# Reading mutations in a minibinder against a clostridial IIB subunit

The target is the lactose/cellobiose-specific IIB subunit of a phosphotransferase system from Clostridia: MRSNGKRVVLVACGTGIATSTVVAERVKKIIEENAINADVVQCKMSEVASRENEADLLVTTSILPKTYKIPVVNAMGYLTGMGVEKLDQQILDYLTLKNSEVKKSNG

The starting design is a 75-residue minibinder: SSYERISEFKYYLDKFKDWFEENYGELSEDQRRTLSIIRDNLEKNYRAFLSGDYYEEEVREAIDFLKSLLEQLMN

Predicted starting complex, target first:
Amino acid sequence: MRSNGKRVVLVACGTGIATSTVVAERVKKIIEENAINADVVQCKMSEVASRENEADLLVTTSILPKTYKIPVVNAMGYLTGMGVEKLDQQILDYLTLKNSEVKKSNG
Amino acid sequence: SSYERISEFKYYLDKFKDWFEENYGELSEDQRRTLSIIRDNLEKNYRAFLSGDYYEEEVREAIDFLKSLLEQLMN
Repeated sequence: MRSNGKRVVLVACGTGIATSTVVAERVKKIIEENAINADVVQCKMSEVASRENEADLLVTTSILPKTYKIPVVNAMGYLTGMGVEKLDQQILDYLTLKNSEVKKSNG
Repeated sequence: SSYERISEFKYYLDKFKDWFEENYGELSEDQRRTLSIIRDNLEKNYRAFLSGDYYEEEVREAIDFLKSLLEQLMN
């Protein structure tokens, strides 16, 4: 999370920018409609590991071979049109207060 | 090999294209539009793969994507 409280959502898909743009546009719509303080950043799947420290949520359509430090949502439903409402709610839940880990503070 | 992986990608691409053609009339307008974008993108990927204009991980990522896509569409 950025110092101004702005959250960062990584969007990554395995087939290139056109496909990840479809997913990213849906996430941006959720952010706008709910007035959430967040940005969407698209990247390649190979870049996710190096970027995850910058991000608060990963939204992806790929099968993940490992666990990441941030929450992960599989968004294939945005491409298939199946389960869209549940996906919307899942993303919204991560971007508001639920699972924020904003202060996992683990510190 | 690269040839074997590109052939695997083509196999799944053809499965998706056949499914999409067969089911087109039963899909919503939004599904048709989105899946058409995906099909066009995957076809572009295939042409790049055939011409050698790709990084190795791109083929594997595209295969994984297609498998996941088909699993949802066919289940």

The target site includes a loop running from C13 to G16, the helical residues A18, T19 and V22 just after it, and a largely nonpolar patch around M76, L79 and T80. The binder meets it with helices 2 and 3. All structures and effects described here come from computation, and none from experiment. Each candidate is compared with the template, the best design up to that point. Mutations are always in the binder.

## 1. What does L35->W do in helix 2?

Result: The candidate is expected to be a much weaker binder. L35 only grazes the target's L79, and with tryptophan no reliable complex is predicted. The bulky ring may simply not fit.

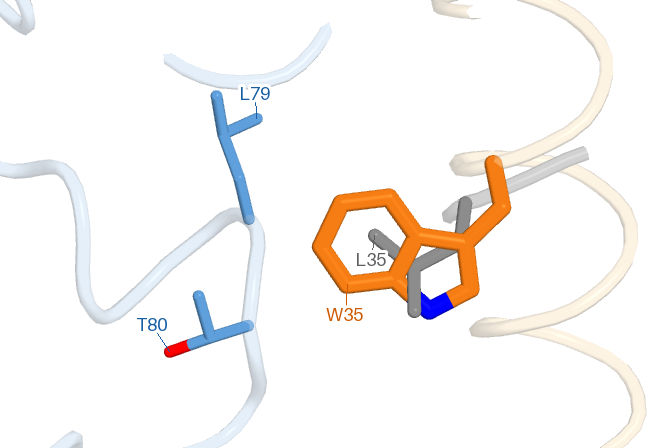
L35->W beside target L79 and T80, with the old side chain gray, the new one orange and target residues blue. In every panel, a dashed line is a polar contact in that particular model; some don't hold up in repeat predictions, and the text doesn't count them.

## 2. How does N41->D fare in helix 2?

Result: This one is expected to be a stronger binder and becomes the template. N41 hydrogen-bonds to the target's T15 backbone and to T19. D41 keeps a bond to T19, lies against G16 and A18, and bonds to the backbone of A18 and T19. A carboxylate probably suits this spot because the start of a helix exposes backbone NH groups. Binder I37 and I38 also gain contacts, with target A18 and T19 respectively.

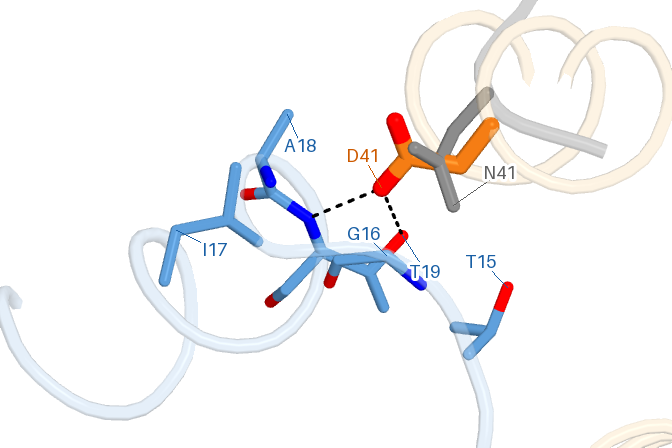
N41->D with target residues T15 through T19.

## 3. What follows from I37->A in helix 2?

Result: A much weaker binder is expected. I37 rests against the target's A18 and V22, whereas alanine only just reaches A18. Losing that nonpolar cover is the likely cost.

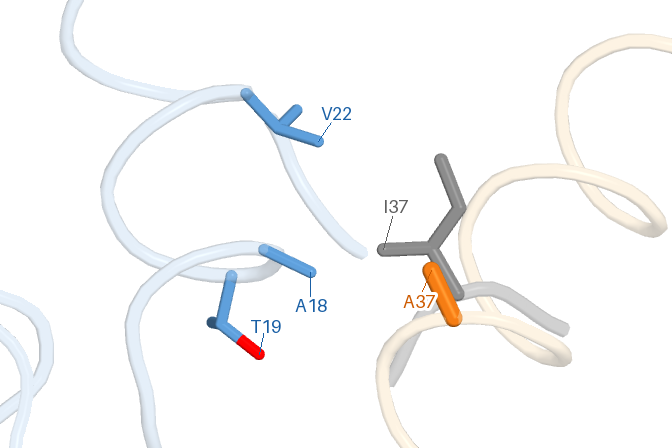
I37->A with target A18, T19 and V22.

## 4. What is the effect of A62->Y in helix 3?

Result: Predicted binding is about the same, so the template stays. A62 shares a backbone-to-backbone hydrogen bond with target G14. Tyrosine leans on G14 and T15 and bonds to the T15 backbone, but binder N45, E61 and F65 each lose a contact, which may cancel the gain.

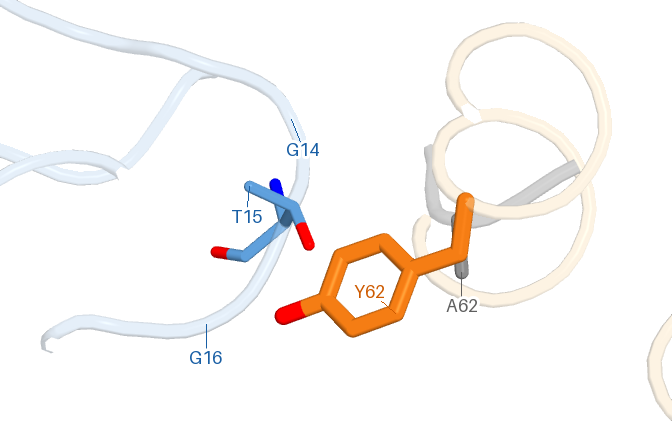
A62->Y with target G14, T15 and G16.

## 5. How does E58->Q compare in helix 3?

Result: The candidate is expected to bind about as well as the template, which is retained. E58 forms a salt bridge with target K44, while neutral glutamine finds no lasting partner. The bridge apparently contributes little.

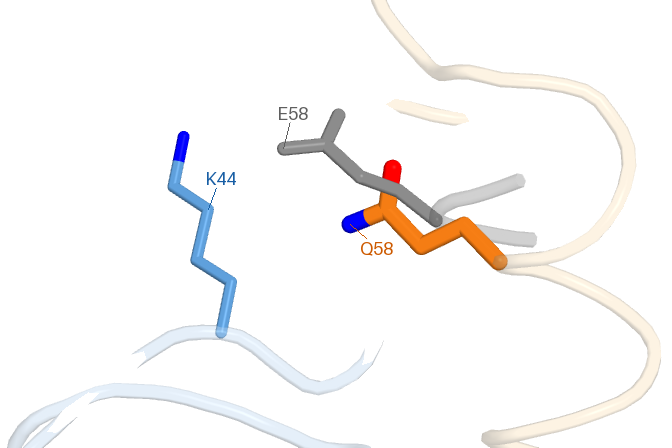
E58->Q with target K44.

## 6. What happens with F65->N in helix 3?

Result: This mutation is expected to give a far weaker binder. F65 spans the target's G14, T15, T19, T61, M76 and L79. Asparagine gives these up for hydrogen bonds to target S62 and the I63 backbone, which seem a poor substitute for a broad nonpolar ring.

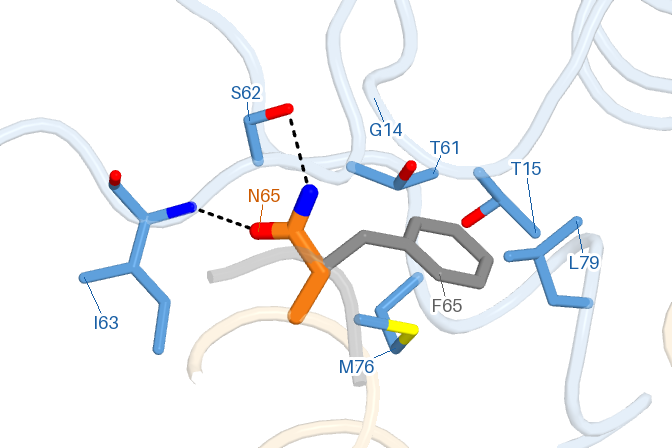
F65->N amid target G14, T15, T61, S62, I63, M76 and L79.

## 7. What does E58->D do in helix 3?

Result: Little change in binding is expected, and E58 stays. Aspartate keeps the charge but is shorter, and the salt bridge to target K44 disappears. Two different substitutions now suggest that this bridge is dispensable.

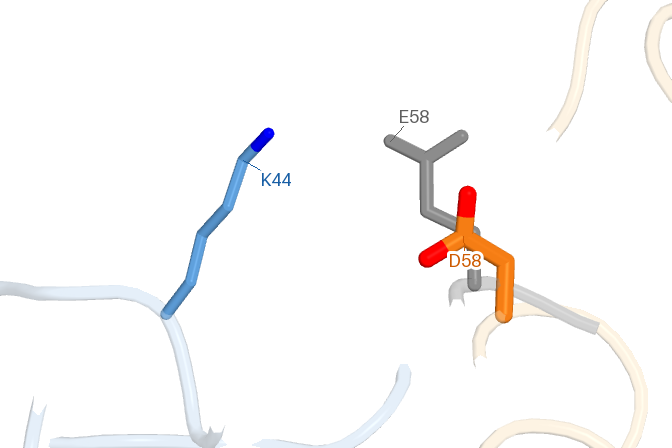
E58->D with target K44.

## 8. How does I38->Y fare in helix 2?

Result: The candidate is expected to be a much weaker binder. Tyrosine touches target T19 and L79, as isoleucine does, and adds a hydrogen bond to the L79 backbone. However, binder T34 loses L79 and binder F65 loses G14, so the larger ring may push its neighbors out of place.

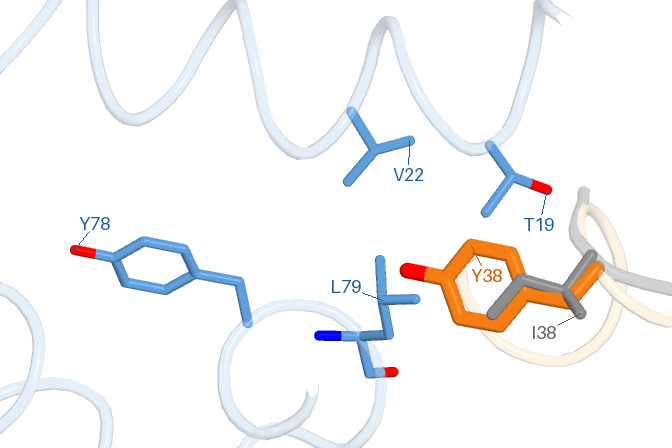
I38->Y with target T19, V22, Y78 and L79.

## 9. What is the effect of Q72->F in helix 3?

Result: A weaker binder is expected. Both side chains lie against target M76, but only glutamine hydrogen-bonds to target T80. Phenylalanine has no polar group to replace that bond, which plausibly explains the decline.

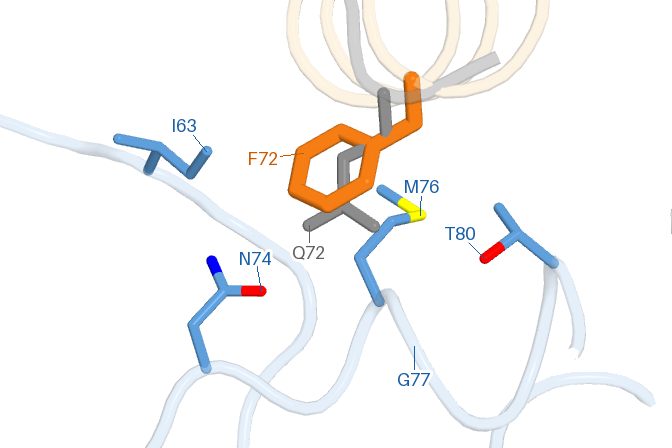
Q72->F near target M76, G77 and T80.

## 10. How does F65->Y compare in helix 3?

Result: This candidate is expected to be a far weaker binder. The ring still meets target T15, T61, M76 and L79 but loses G14 and T19, and binder E61 loses target G14 and M45. The added hydroxyl gains no hydrogen bond to the target. Together with asparagine, this suggests a snug site that disfavors polar groups.

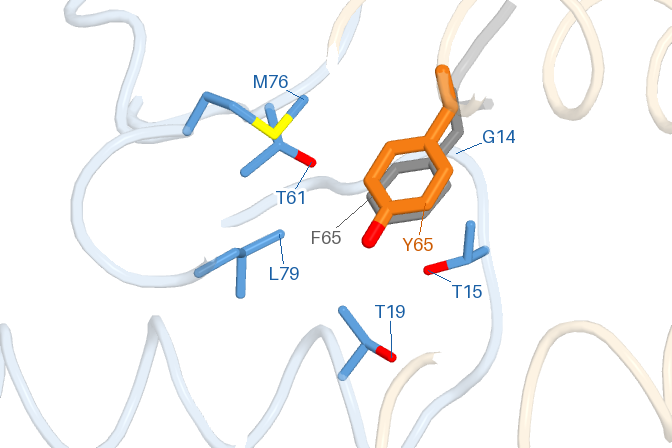
F65->Y amid target G14, T15, T19, T61, M76 and L79.

## 11. What follows from T34->W in helix 2?

Result: Expect a much weaker binder. T34 sits against target L79, and tryptophan reaches V22 and G81 as well. The contacts do not explain the drop, though crowding is possible.

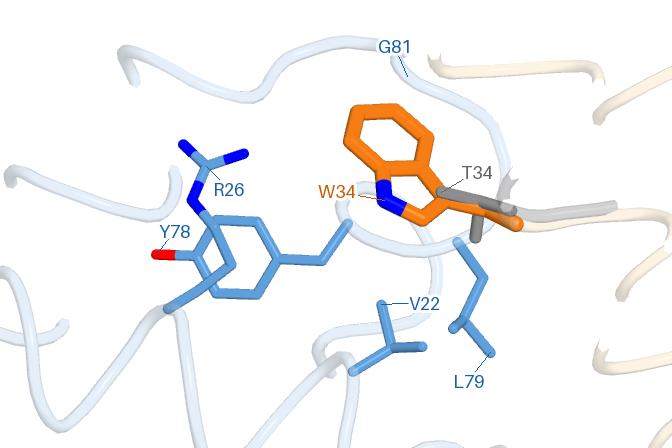
T34->W near target V22, L79 and G81.

## 12. What does L42->I do in helix 2?

Result: Predicted binding hardly moves, and the template stands. Either isomer merely brushes target T15, so side-chain branching probably matters little here.

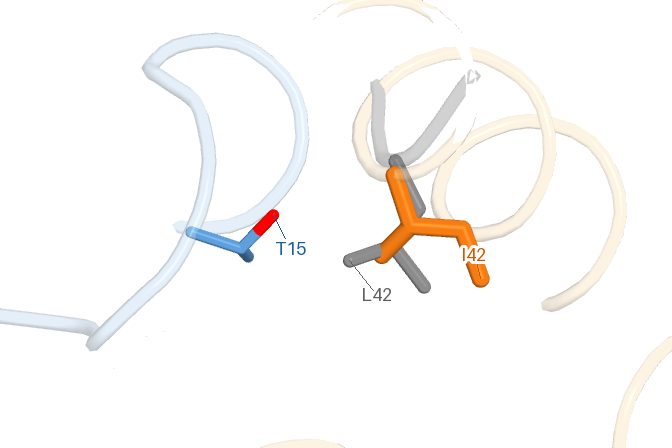
L42->I with target T15.

## 13. What happens with E61->I in helix 3?

Result: The candidate is expected to be a stronger binder and takes over as the template, carrying D41 with it. E61 contacts target G14 and M45 and hydrogen-bonds to the S46 backbone. Isoleucine keeps only the first two, while binder A62 loses its bond to G14 and binder F65 loses T19. Contacts alone do not account for the gain, but a nonpolar side chain may suit methionine better than a charged one does.

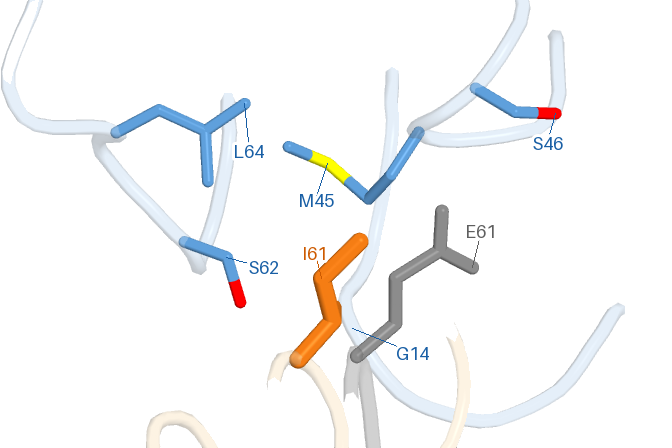
E61->I near target G14, M45 and S46.

## 14. How does N45->D fare in helix 2?

Result: It is expected to be neither a stronger nor a weaker binder, so N45 remains. Aspartate keeps the hydrogen bond to target T15, though not asparagine's close packing there. The swap that helps at position 41 may do little here because it gains no backbone bonds.

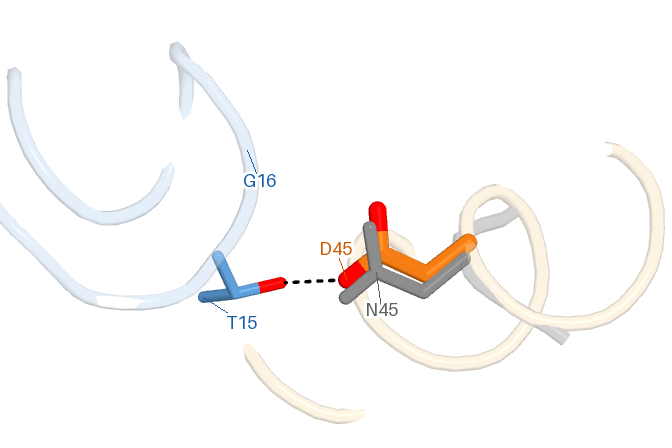
N45->D with target T15 and G16.

## 15. What is the effect of I38->K in helix 2?

Result: A far weaker binder is expected. Lysine hydrogen-bonds to target T15 and T19 but abandons L79, bringing a positive charge into a nonpolar position. As with tyrosine, extra hydrogen bonds do not seem to make up for isoleucine's compact fit.

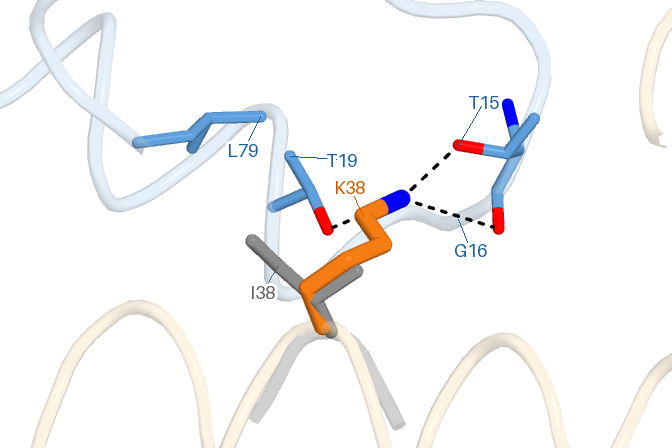
I38->K with target T15, G16, T19 and L79.

## 16. How does L69->F compare in helix 3?

Result: Binding is expected to stay roughly level, and the template is kept. Leucine touches target M76, and phenylalanine extends to L79 and T80 too. Binder Q31 loses its hydrogen bond to the T80 backbone, perhaps offsetting the wider contact.

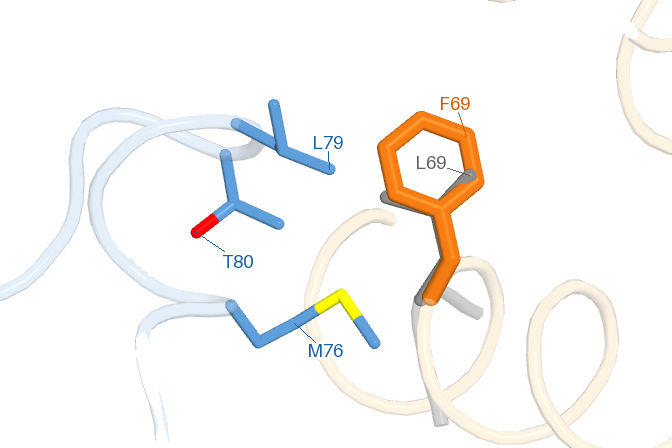
L69->F with target M76, L79 and T80.

## 17. What does A62->Q do in helix 3?

Result: This is expected to be a weaker binder. In this template, A62 makes only slight contact with target G14. Glutamine bonds to the G14 backbone and lies against G14 and T15, while binder F65 loses G14. Tyrosine causes similar changes in the earlier template without a penalty, so the contacts leave this result unexplained.

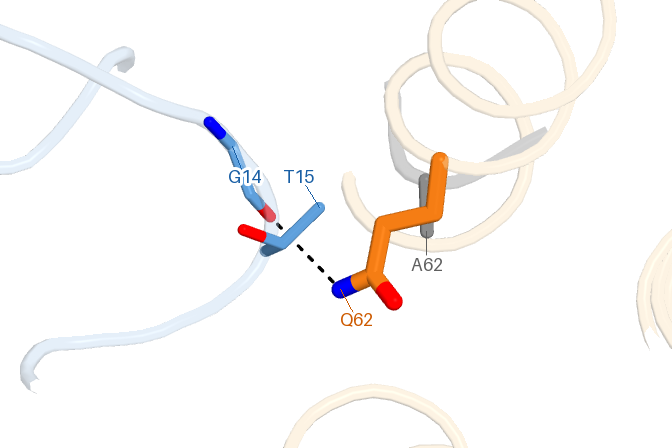
A62->Q with target G14 and T15.

## 18. What follows from L69->Q in helix 3?

Result: The candidate is expected to be a much weaker binder. Leucine rests on target M76, but with glutamine the binder cannot be placed reliably. Since phenylalanine is tolerated, the position probably needs a nonpolar side chain, whether for the interface or for the binder's own fold.

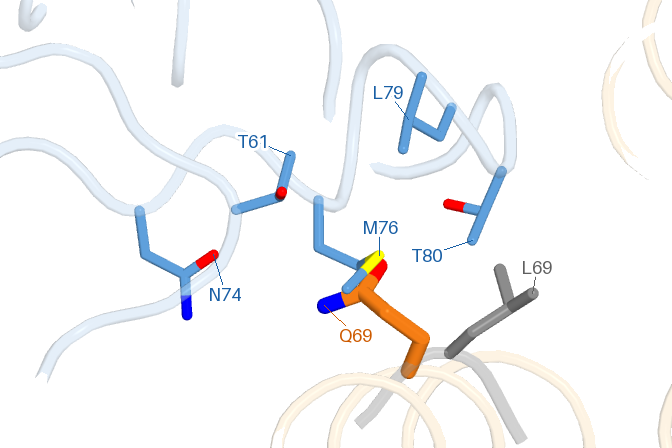
L69->Q, laid onto the template's pose, near target M76, L79 and T80.

## The best design

The best design carries N41->D + E61->I. Its interface is confidently predicted, and it is expected to be a much stronger binder than the starting design.

Final sequence: SSYERISEFKYYLDKFKDWFEENYGELSEDQRRTLSIIRDDLEKNYRAFLSGDYYEEEVRIAIDFLKSLLEQLMN

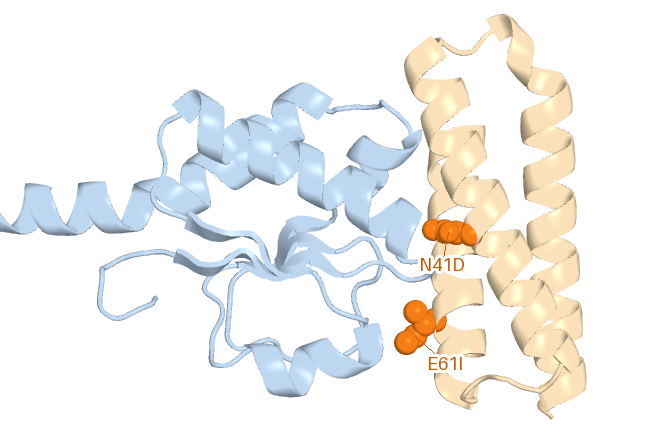
The whole final complex, with the target pale blue, the binder pale orange, and the side chains of N41->D + E61->I as orange spheres.

## What this target wants

The predictions favor a few well-placed polar groups around a closely fitted nonpolar center. On the binder, that means aspartate at 41 to bond with the backbone of target A18 and T19, and glutamine at 72 to bond with target T80. The center relies on binder F65 between the target's G14 loop and M76/L79 patch, I37 over A18 and V22, and I38 against T19 and L79. Position 61 prefers isoleucine to glutamate beside target M45, and position 69 accepts leucine or phenylalanine against target M76.

The predictions disfavor tryptophan at binder positions 34 and 35, alanine at 37, tyrosine or lysine at 38, glutamine at 62 or 69, asparagine or tyrosine at 65, and phenylalanine at 72. Positions 42, 45 and 58 tolerate the conservative changes tried. Throughout, added contacts are an unreliable guide to predicted affinity, and the fit between each side chain and its surroundings appears to matter more.